An aspartate sits at the edge of a largely nonpolar patch on the target, a DUF192 domain-containing protein from Thermomicrobium roseum. The binder facing it is a nanobody, numbered sequentially along its chain rather than by an antibody scheme. All structures and outcomes here are computed from models of the interface, not measured.

Target sequence: MMTVAVSPTLPYAIKYRKHGRIVCLGKICRNDDGELIFGVPYKGRPFRTPSLPLPVYLHLLAAGVRWWIIRFDDQRKAYRIELARVDRVATIGTDGELTVPLRMFEACPYPEWPYAVRSVLIR

Starting nanobody: QVQLVESGGGLVQAGGSLRLSCGASGTIFRIVYMGWYRQASGKQRELVASITSDGFTYYADSVKGRFTISRDNAKNTVYLQMNSLKPEDTAVYYCKAISYGGTRLRSYWGQGTQVTVSS

A model of the two together, with the target as the first chain:
Amino acid sequence: MMTVAVSPTLPYAIKYRKHGRIVCLGKICRNDDGELIFGVPYKGRPFRTPSLPLPVYLHLLAAGVRWWIIRFDDQRKAYRIELARVDRVATIGTDGELTVPLRMFEACPYPEWPYAVRSVLIR
Amino acid sequence: QVQLVESGGGLVQAGGSLRLSCGASGTIFRIVYMGWYRQASGKQRELVASITSDGFTYYADSVKGRFTISRDNAKNTVYLQMNSLKPEDTAVYYCKAISYGGTRLRSYWGQGTQVTVSS
Repeated sequence: MMTVAVSPTLPYAIKYRKHGRIVCLGKICRNDDGELIFGVPYKGRPFRTPSLPLPVYLHLLAAGVRWWIIRFDDQRKAYRIELARVDRVATIGTDGELTVPLRMFEACPYPEWPYAVRSVLIR
Repeated sequence: QVQLVESGGGLVQAGGSLRLSCGASGTIFRIVYMGWYRQASGKQRELVASITSDGFTYYADSVKGRFTISRDNAKNTVYLQMNSLKPEDTAVYYCKAISYGGTRLRSYWGQGTQVTVSS
């Protein structure tokens, strides 16, 4: 591929094929400061340590996303990690998932996510 | 320890062109991401352009249509063709690579190359 790629219109959802199923992993949008953020909502506590498939992480990094945000909607709490830091603190399992302990995230203001009409399927 | 080495920076008049190159001092196994970043005096480092191992490219809005990133897979070298240069492109340009070889990602940064665009 030798052509300049045009960034998708914001906001958009990130979808990923996992075990033959397409799942929505989160949404990309801009925060009030104009920075790109990637958000994953949870209802209550997560059952698993925060994780992303490697191809999704690389897409977010390449797209210039600054913050990976995890939002606990029941508690209206949010936590973020700068995406540029993830490579230093993540571990990768045999399934190709990057895992970052929640303790590496910092508390942040609870963001409201706009409804995303578009989605991008990451292979 | 392997390091990235940038070259091709310098002084150029507005409207001119430069081509930056970035290569490794040794072998880096399975590079999955390469990117160019820049840092102007007194500002934070910002992403300029990036390319993934499957060939997806991204550009900052400020450089779209003027800059082109490319990669030579045989040499693990990344290039940044910078055309129609403006004074606001003046910065130290850094190369980054990310490798994946097992259970960890590894990041590599270059030392930077100065680009100065005069009016």

That aspartate, the target's D87, forms a salt bridge with the binder's K96 and a hydrogen bond with its S107. Beside it, CDR3 covers the target's L54, Y57 and strand residue I92, while CDR1 and CDR2 meet the helical stretch from L58 to A63. Edits always refer to the binder. Each candidate is made from and compared with the reference, the best design so far, initially the starting nanobody.

## Candidate 1: V32W+T103M

In CDR1, V32 rests against the target's L58; in CDR3, T103 makes a main-chain hydrogen bond with the target's I92. The modelled interface deteriorates, and the complex can no longer be placed reliably. Tryptophan may be too bulky beside the helix, but either edit could be responsible.

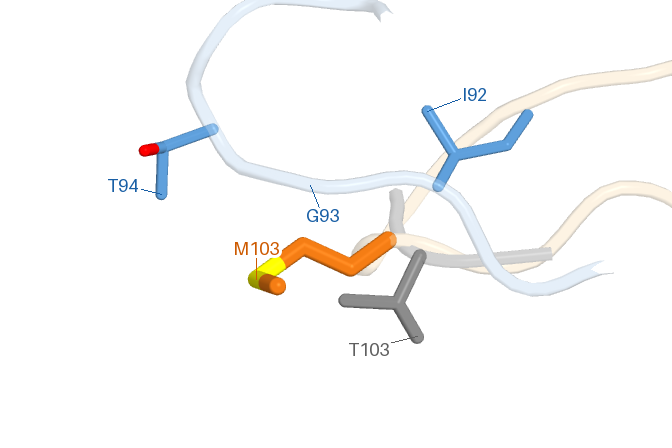
T103M near the target's I92, G93 and T94, with the old side chain gray, the new one orange and target residues blue. Only one of the repeated predictions is pictured each time, with dashes for its possible hydrogen bonds; only those that persist from model to model count as bonds in the text.

## Candidate 2: Y58F

The CDR2 residue Y58 lies over the target's A62 and A63, and this edit removes only its hydroxyl. The modelled interface is essentially unchanged, so the reference stays. Phenylalanine covers the same alanines, suggesting that the hydroxyl adds little here.

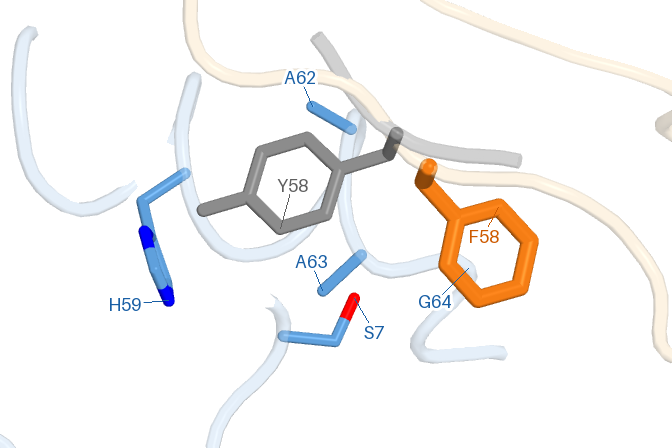
Y58F with the target's H59, A62 and A63.

## Candidate 3: V32T+Y58R

Threonine replaces the valine touching the target's L58, and arginine replaces the ring over its A62 and A63. The result is a large deterioration of the modelled interface, with no trustworthy pose. Both edits bring polar groups to nonpolar contacts, a plausible cost that cannot be divided between them.

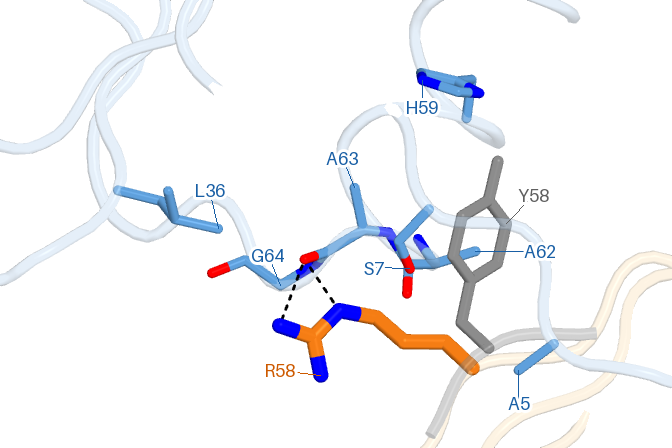
Y58R near the target's A62, A63 and G64.

## Candidate 4: T57R+G102P

T57 in CDR2 hydrogen-bonds to the backbone of the target's A5, in a loop near the N-terminus, while G102 in CDR3 only grazes the target's I92. With this pair the modelled interface improves, and both edits enter the reference.

R57 lies against A5 instead of hydrogen-bonding to it, and P102 makes no lasting contact. Proline may stiffen CDR3 in a useful shape, but the contacts do not explain the gain or show which edit supplies it.

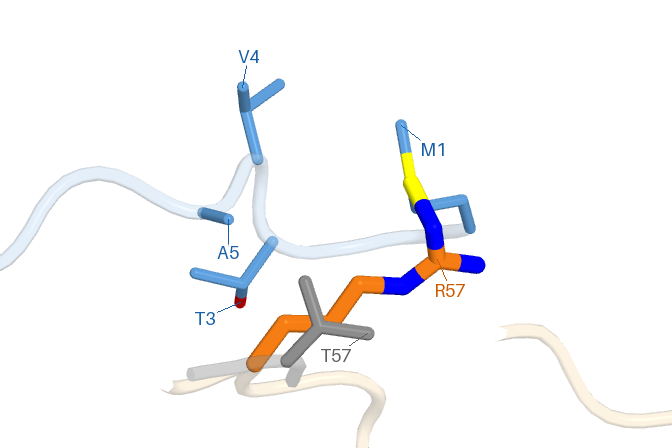
T57R alongside the target's T3, V4 and A5.

## Candidate 5: V32A+S50R

V32 touches the target's L58, and S50 in CDR2 sits against its A62, hydrogen-bonding to that residue's backbone. The modelled interface deteriorates sharply, and no dependable pose emerges. Alanine would reach less of the leucine, and arginine probably cannot fit where serine approaches the helix so closely; either could be enough.

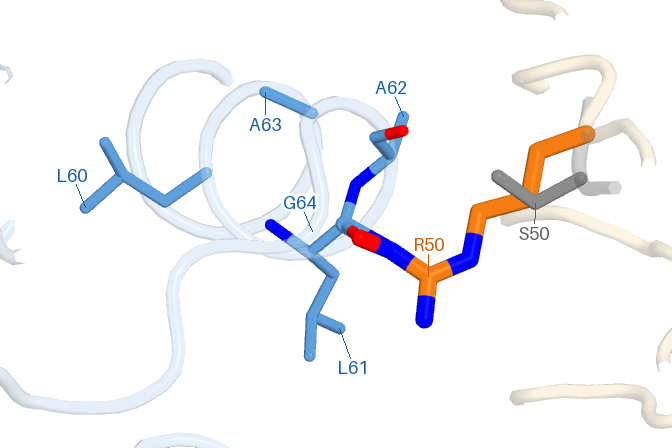
S50R facing the target's L61, A62 and A63.

## Candidate 6: Y58R

Here arginine alone replaces Y58, which in the present reference covers the target's A62, A63 and G64. A large deterioration of the modelled interface follows.

R58 still touches A62 and hydrogen-bonds to its backbone, but leaves A63 and G64. The binder's Y33 also loses A62, and its F56 loses the target's H59. A long, charged side chain here seems to unsettle its neighbours' packing, at a cost the new hydrogen bond does not repay.

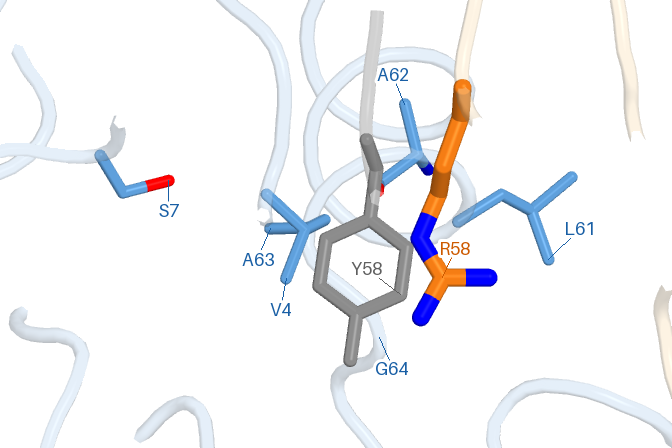
Y58R with the target's L61, A62, A63 and G64.

## Candidate 7: Y33Q+G55V

The ring of Y33 in CDR1 lies against the target's L61 and A62, whereas G55 in CDR2 just brushes its T3. The modelled interface deteriorates severely, leaving the binder's placement uncertain. Glutamine gives up a broad aromatic face, and valine may strain a turn that suits glycine. These effects cannot be separated.

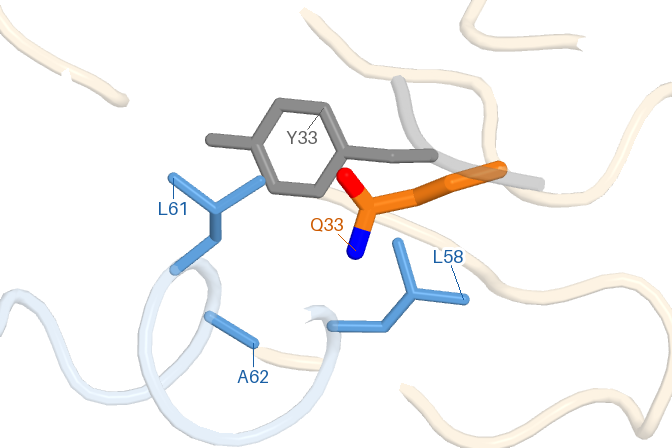
Y33Q beside the target's L58, L61 and A62.

## Candidate 8: T52L+Y100L

T52 in CDR2 touches the target's L58, and Y100 in CDR3 spans its L54 and I92. The two leucines improve the modelled interface and are carried forward.

L52 reaches the target's H59 and A62 as well as L58, while L100 keeps the tyrosine's partners. The binder's R104 gains a hydrogen bond to the backbone of the target's A90, although the binder's Y58 loses G64 and its L105 loses L54. Fuller nonpolar coverage of the helix by L52 is a likely contribution, but neither edit is tested alone.

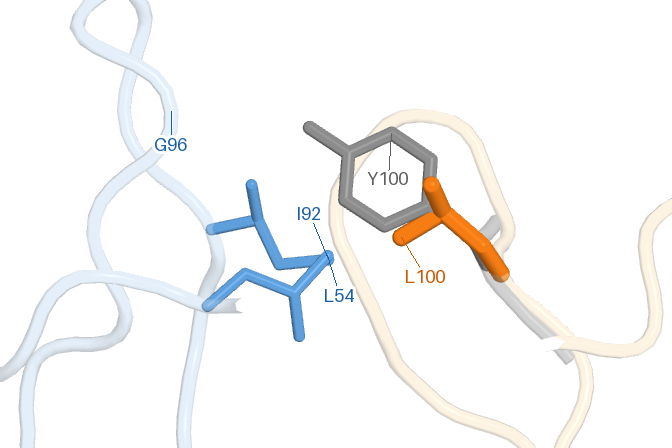
Y100L with the target's L54, I92 and G96.

## Candidate 9: R57S+Y58I

The binder's R57 now only skims the target's A5, V6 and S7. Its neighbour Y58 contacts the target's S7, H59, A62 and A63, and hydrogen-bonds to H59. Replacing both makes the modelled interface deteriorate.

S57 lightly touches T3, V4 and A5, and I58 keeps only the alanines; the binder's K64 gains a hydrogen bond to the target's S7. Losing the arginine or placing a branched side chain against the helix could account for the decline.

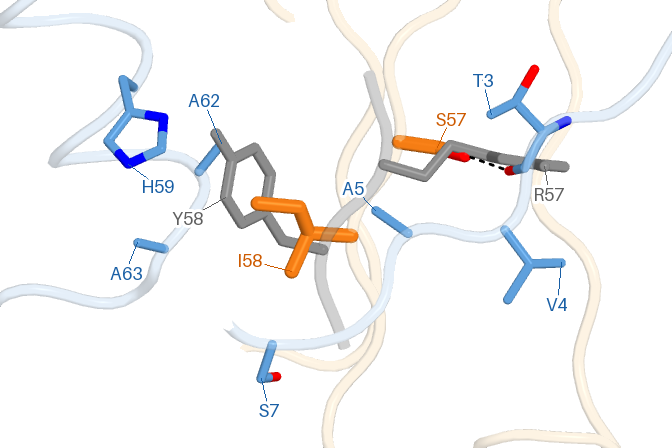
R57S and Y58I near the target's T3, V4, A5, A62 and A63.

## Candidate 10: L100V+T103G

L100 contacts the target's L54 and I92, and T103 bonds to I92 through its main chain. Shrinking both leaves the modelled interface about where it was, and the reference stands.

V100 only just reaches its partners, and the binder's L105 trades I92 for L54. G103 preserves the hydrogen bond, as expected for an interaction that needs no side chain.

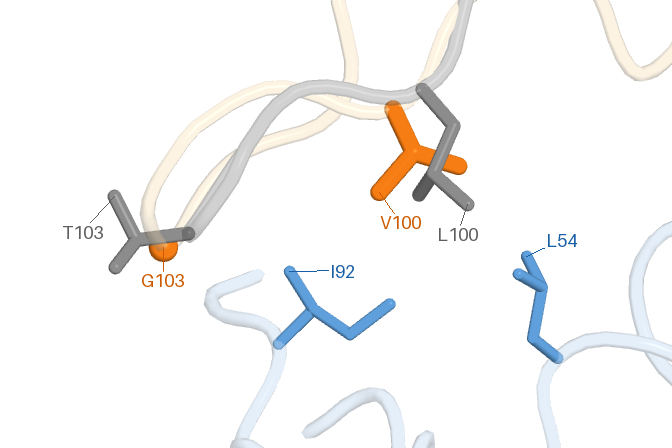
L100V and T103G with the target's L54 and I92.

## Candidate 11: L105P

L105 in CDR3 nestles among the target's Y57, D87, I92 and L98. With proline in its place, the modelled interface deteriorates markedly.

P105 loses Y57 while keeping the other partners, and the adjacent R104 loses its bond to the target's A90. A new hydrogen bond from the binder's D54 to the target's H59 does not compensate. Proline probably fills this nonpolar hollow less well, and may also distort the backbone beside the strand.

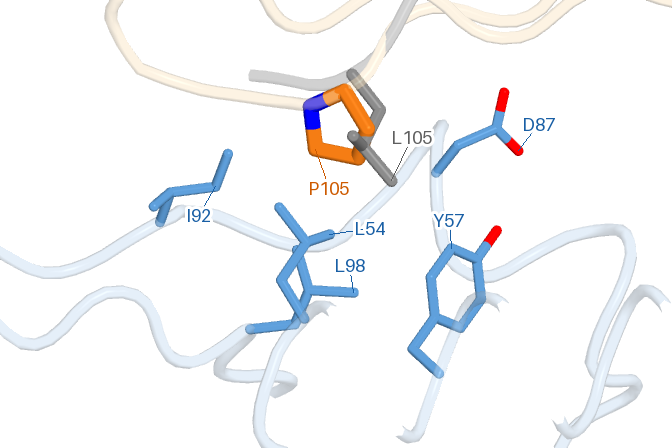
L105P among the target's L54, Y57, D87, I92 and L98.

## Candidate 12: R57T+L100F

This restores threonine where R57 skims the target's A5 to S7, and puts a ring back where L100 meets its L54 and I92. The modelled interface deteriorates.

The binder's T57 rests against the target's T3, and F100 keeps the leucine's partners, so the contacts offer little explanation. Both candidates that remove R57 fare worse, hinting that it helps, though each carries another edit.

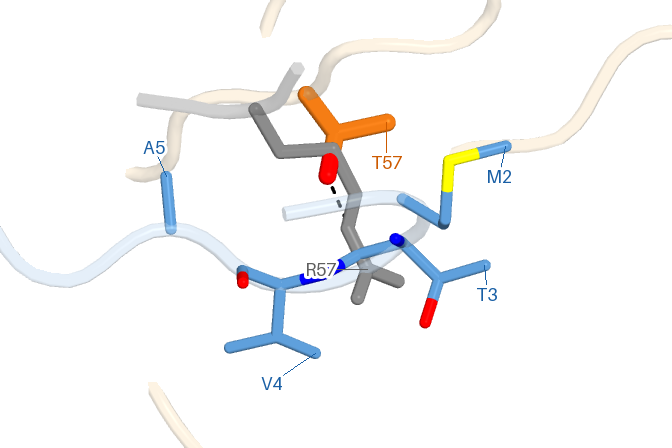
R57T beside the target's M2, T3, V4 and A5.

## Candidate 13: Y58G

Glycine removes the whole side chain that contacts the target's S7, H59, A62 and A63, along with its hydrogen bond to H59. The modelled interface improves, and this becomes the reference.

G58 makes only a glancing contact with A62, while the binder's L105 regains the target's L54. The local contacts do not explain the gain. Removing bulk may let the binder settle more comfortably against the helix, which would fit phenylalanine bringing no benefit and the arginine and isoleucine candidates doing worse.

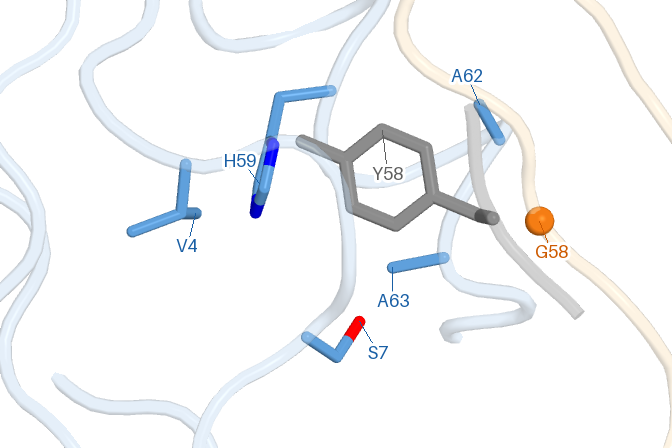
Y58G with the target's S7, H59, A62 and A63.

## Candidate 14: D54S+R106Y

Neither D54 in CDR2 nor R106 in CDR3 has a persistent partner on the target. The modelled interface holds level, and the edits are not kept. The replacements also stay clear of the target. The binder's R104 loses its bond to A90 and its L105 loses L54, suggesting that these particular contacts are dispensable.

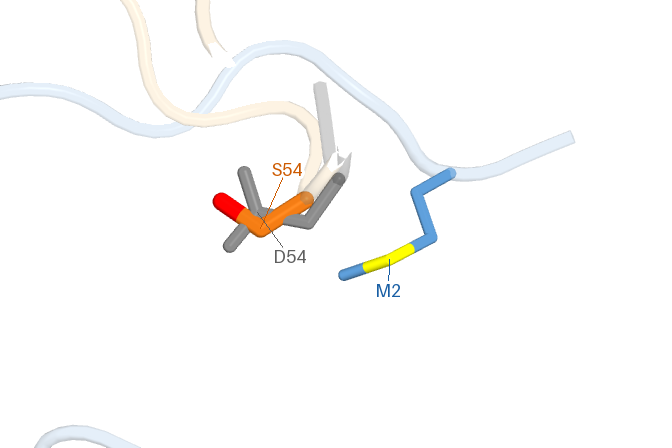
D54S near the target's M2.

## Candidate 15: I28E+R30P

The binder's I28 and R30, both in CDR1, make no regular contact with the target. There is no appreciable change in the modelled interface, and the reference remains. E28 and P30 find no partners either, which probably explains why such different chemistry is tolerated.

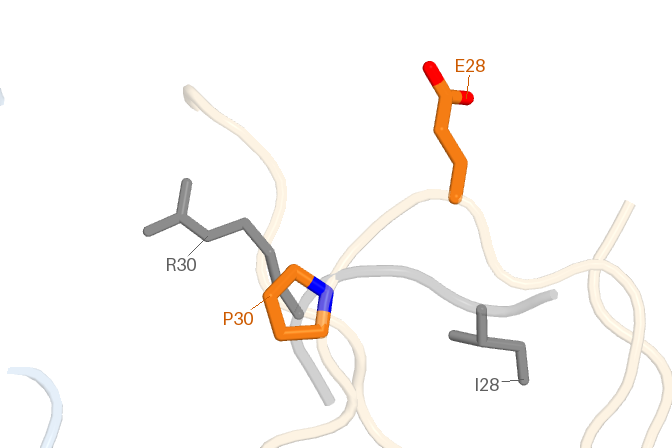
I28E and R30P, with the old binder laid onto the new pose and no target residue close enough to draw.

## Candidate 16: R30P+S99E

The same CDR1 proline is paired with an edit at S99 in CDR3; neither original residue engages the target consistently. The modelled interface comes out much the same, so neither edit is retained. P30 and E99 remain out of contact, and the shift toward negative charge has no evident effect.

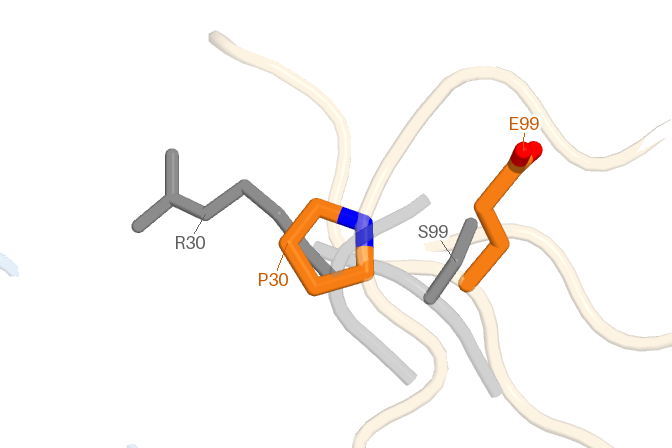
R30P and S99E, with no target residue near enough to show.

## Candidate 17: D54S+S99E

This pair removes an acid from CDR2 and adds one to CDR3, at positions without stable target contacts. The modelled interface neither improves nor deteriorates, leaving the reference in place. S54 and E99 apparently have nothing on the target to engage.

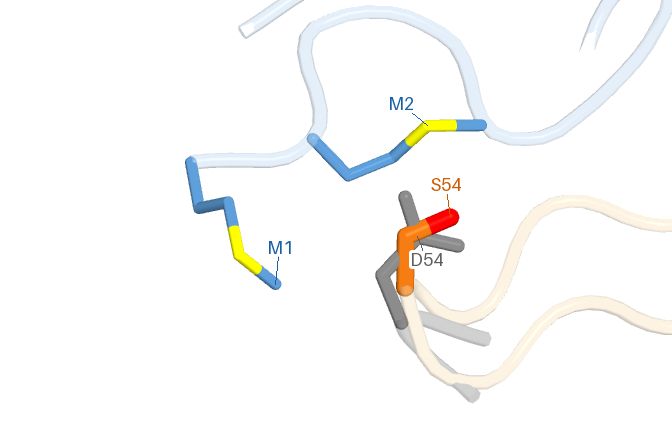
D54S near the target's M1 and M2.

## Candidate 18: S99E

Glutamate alone replaces S99, which has no consistent target partner. The modelled interface is effectively unaltered, and the edit is dropped. E99 makes no lasting contact, supporting the view that its earlier pairings were neutral in their own right.

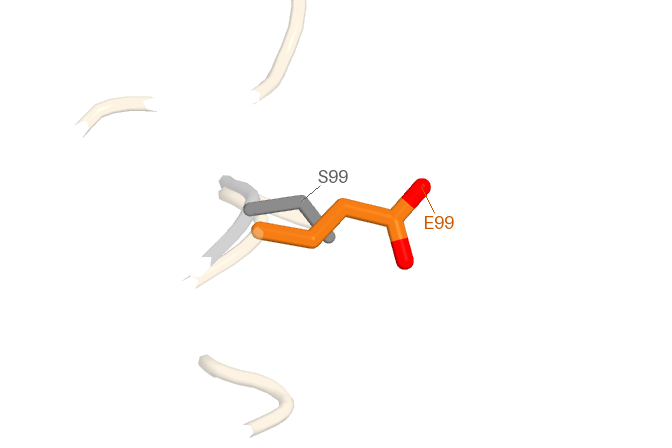
S99E, with no target residue within drawing distance.

## What the target wants

The best design is candidate 13, carrying T52L+T57R+Y58G+Y100L+G102P. Its modelled interface is confidently placed and greatly improved over the start, though whether it really binds is unknown.

Final nanobody: QVQLVESGGGLVQAGGSLRLSCGASGTIFRIVYMGWYRQASGKQRELVASILSDGFRGYADSVKGRFTISRDNAKNTVYLQMNSLKPEDTAVYYCKAISLGPTRLRSYWGQGTQVTVSS

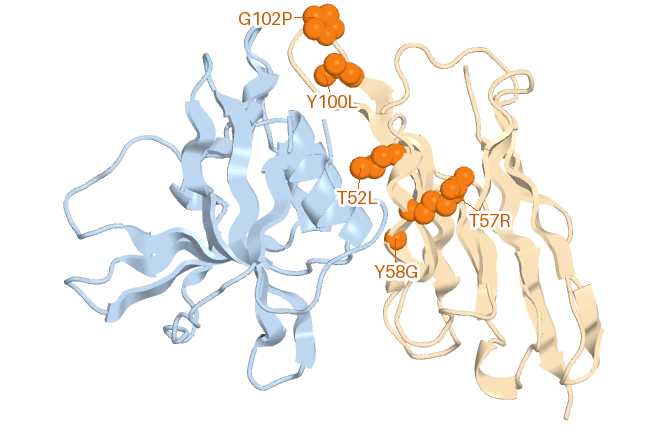
The final complex, with the target pale blue, the binder pale orange and side chains that differ from the start as orange spheres.

The predictions favor close nonpolar cover of the target's helix from L58 to A62, supplied by the binder's V32, Y33, L52 and F56, with a small S50 bonding to the backbone of A62. At binder position 58 they favor glycine over tyrosine. R57 and P102 are worth keeping, although their individual contributions are unresolved.

In CDR3, the models favor leucine at 105, reaching the target's L54, Y57, D87 and L98, and accommodate a modest aliphatic residue at 100 against L54. Binder residues 103 and 104 hydrogen-bond to the backbone of the target's I92 and A90. The target's D87 keeps K96 and S107 as partners, and the framework's D61 forms a salt bridge with the target's R30, though no edit tests these pairings.

The clearest things to avoid are arginine at binder position 58 and proline at 105. Changing V32, Y33 or S50 also looks risky, on the evidence of paired edits only. The substitutions tried at binder positions 28, 30, 54, 99 and 106, which lack stable target contacts, bring no predicted benefit.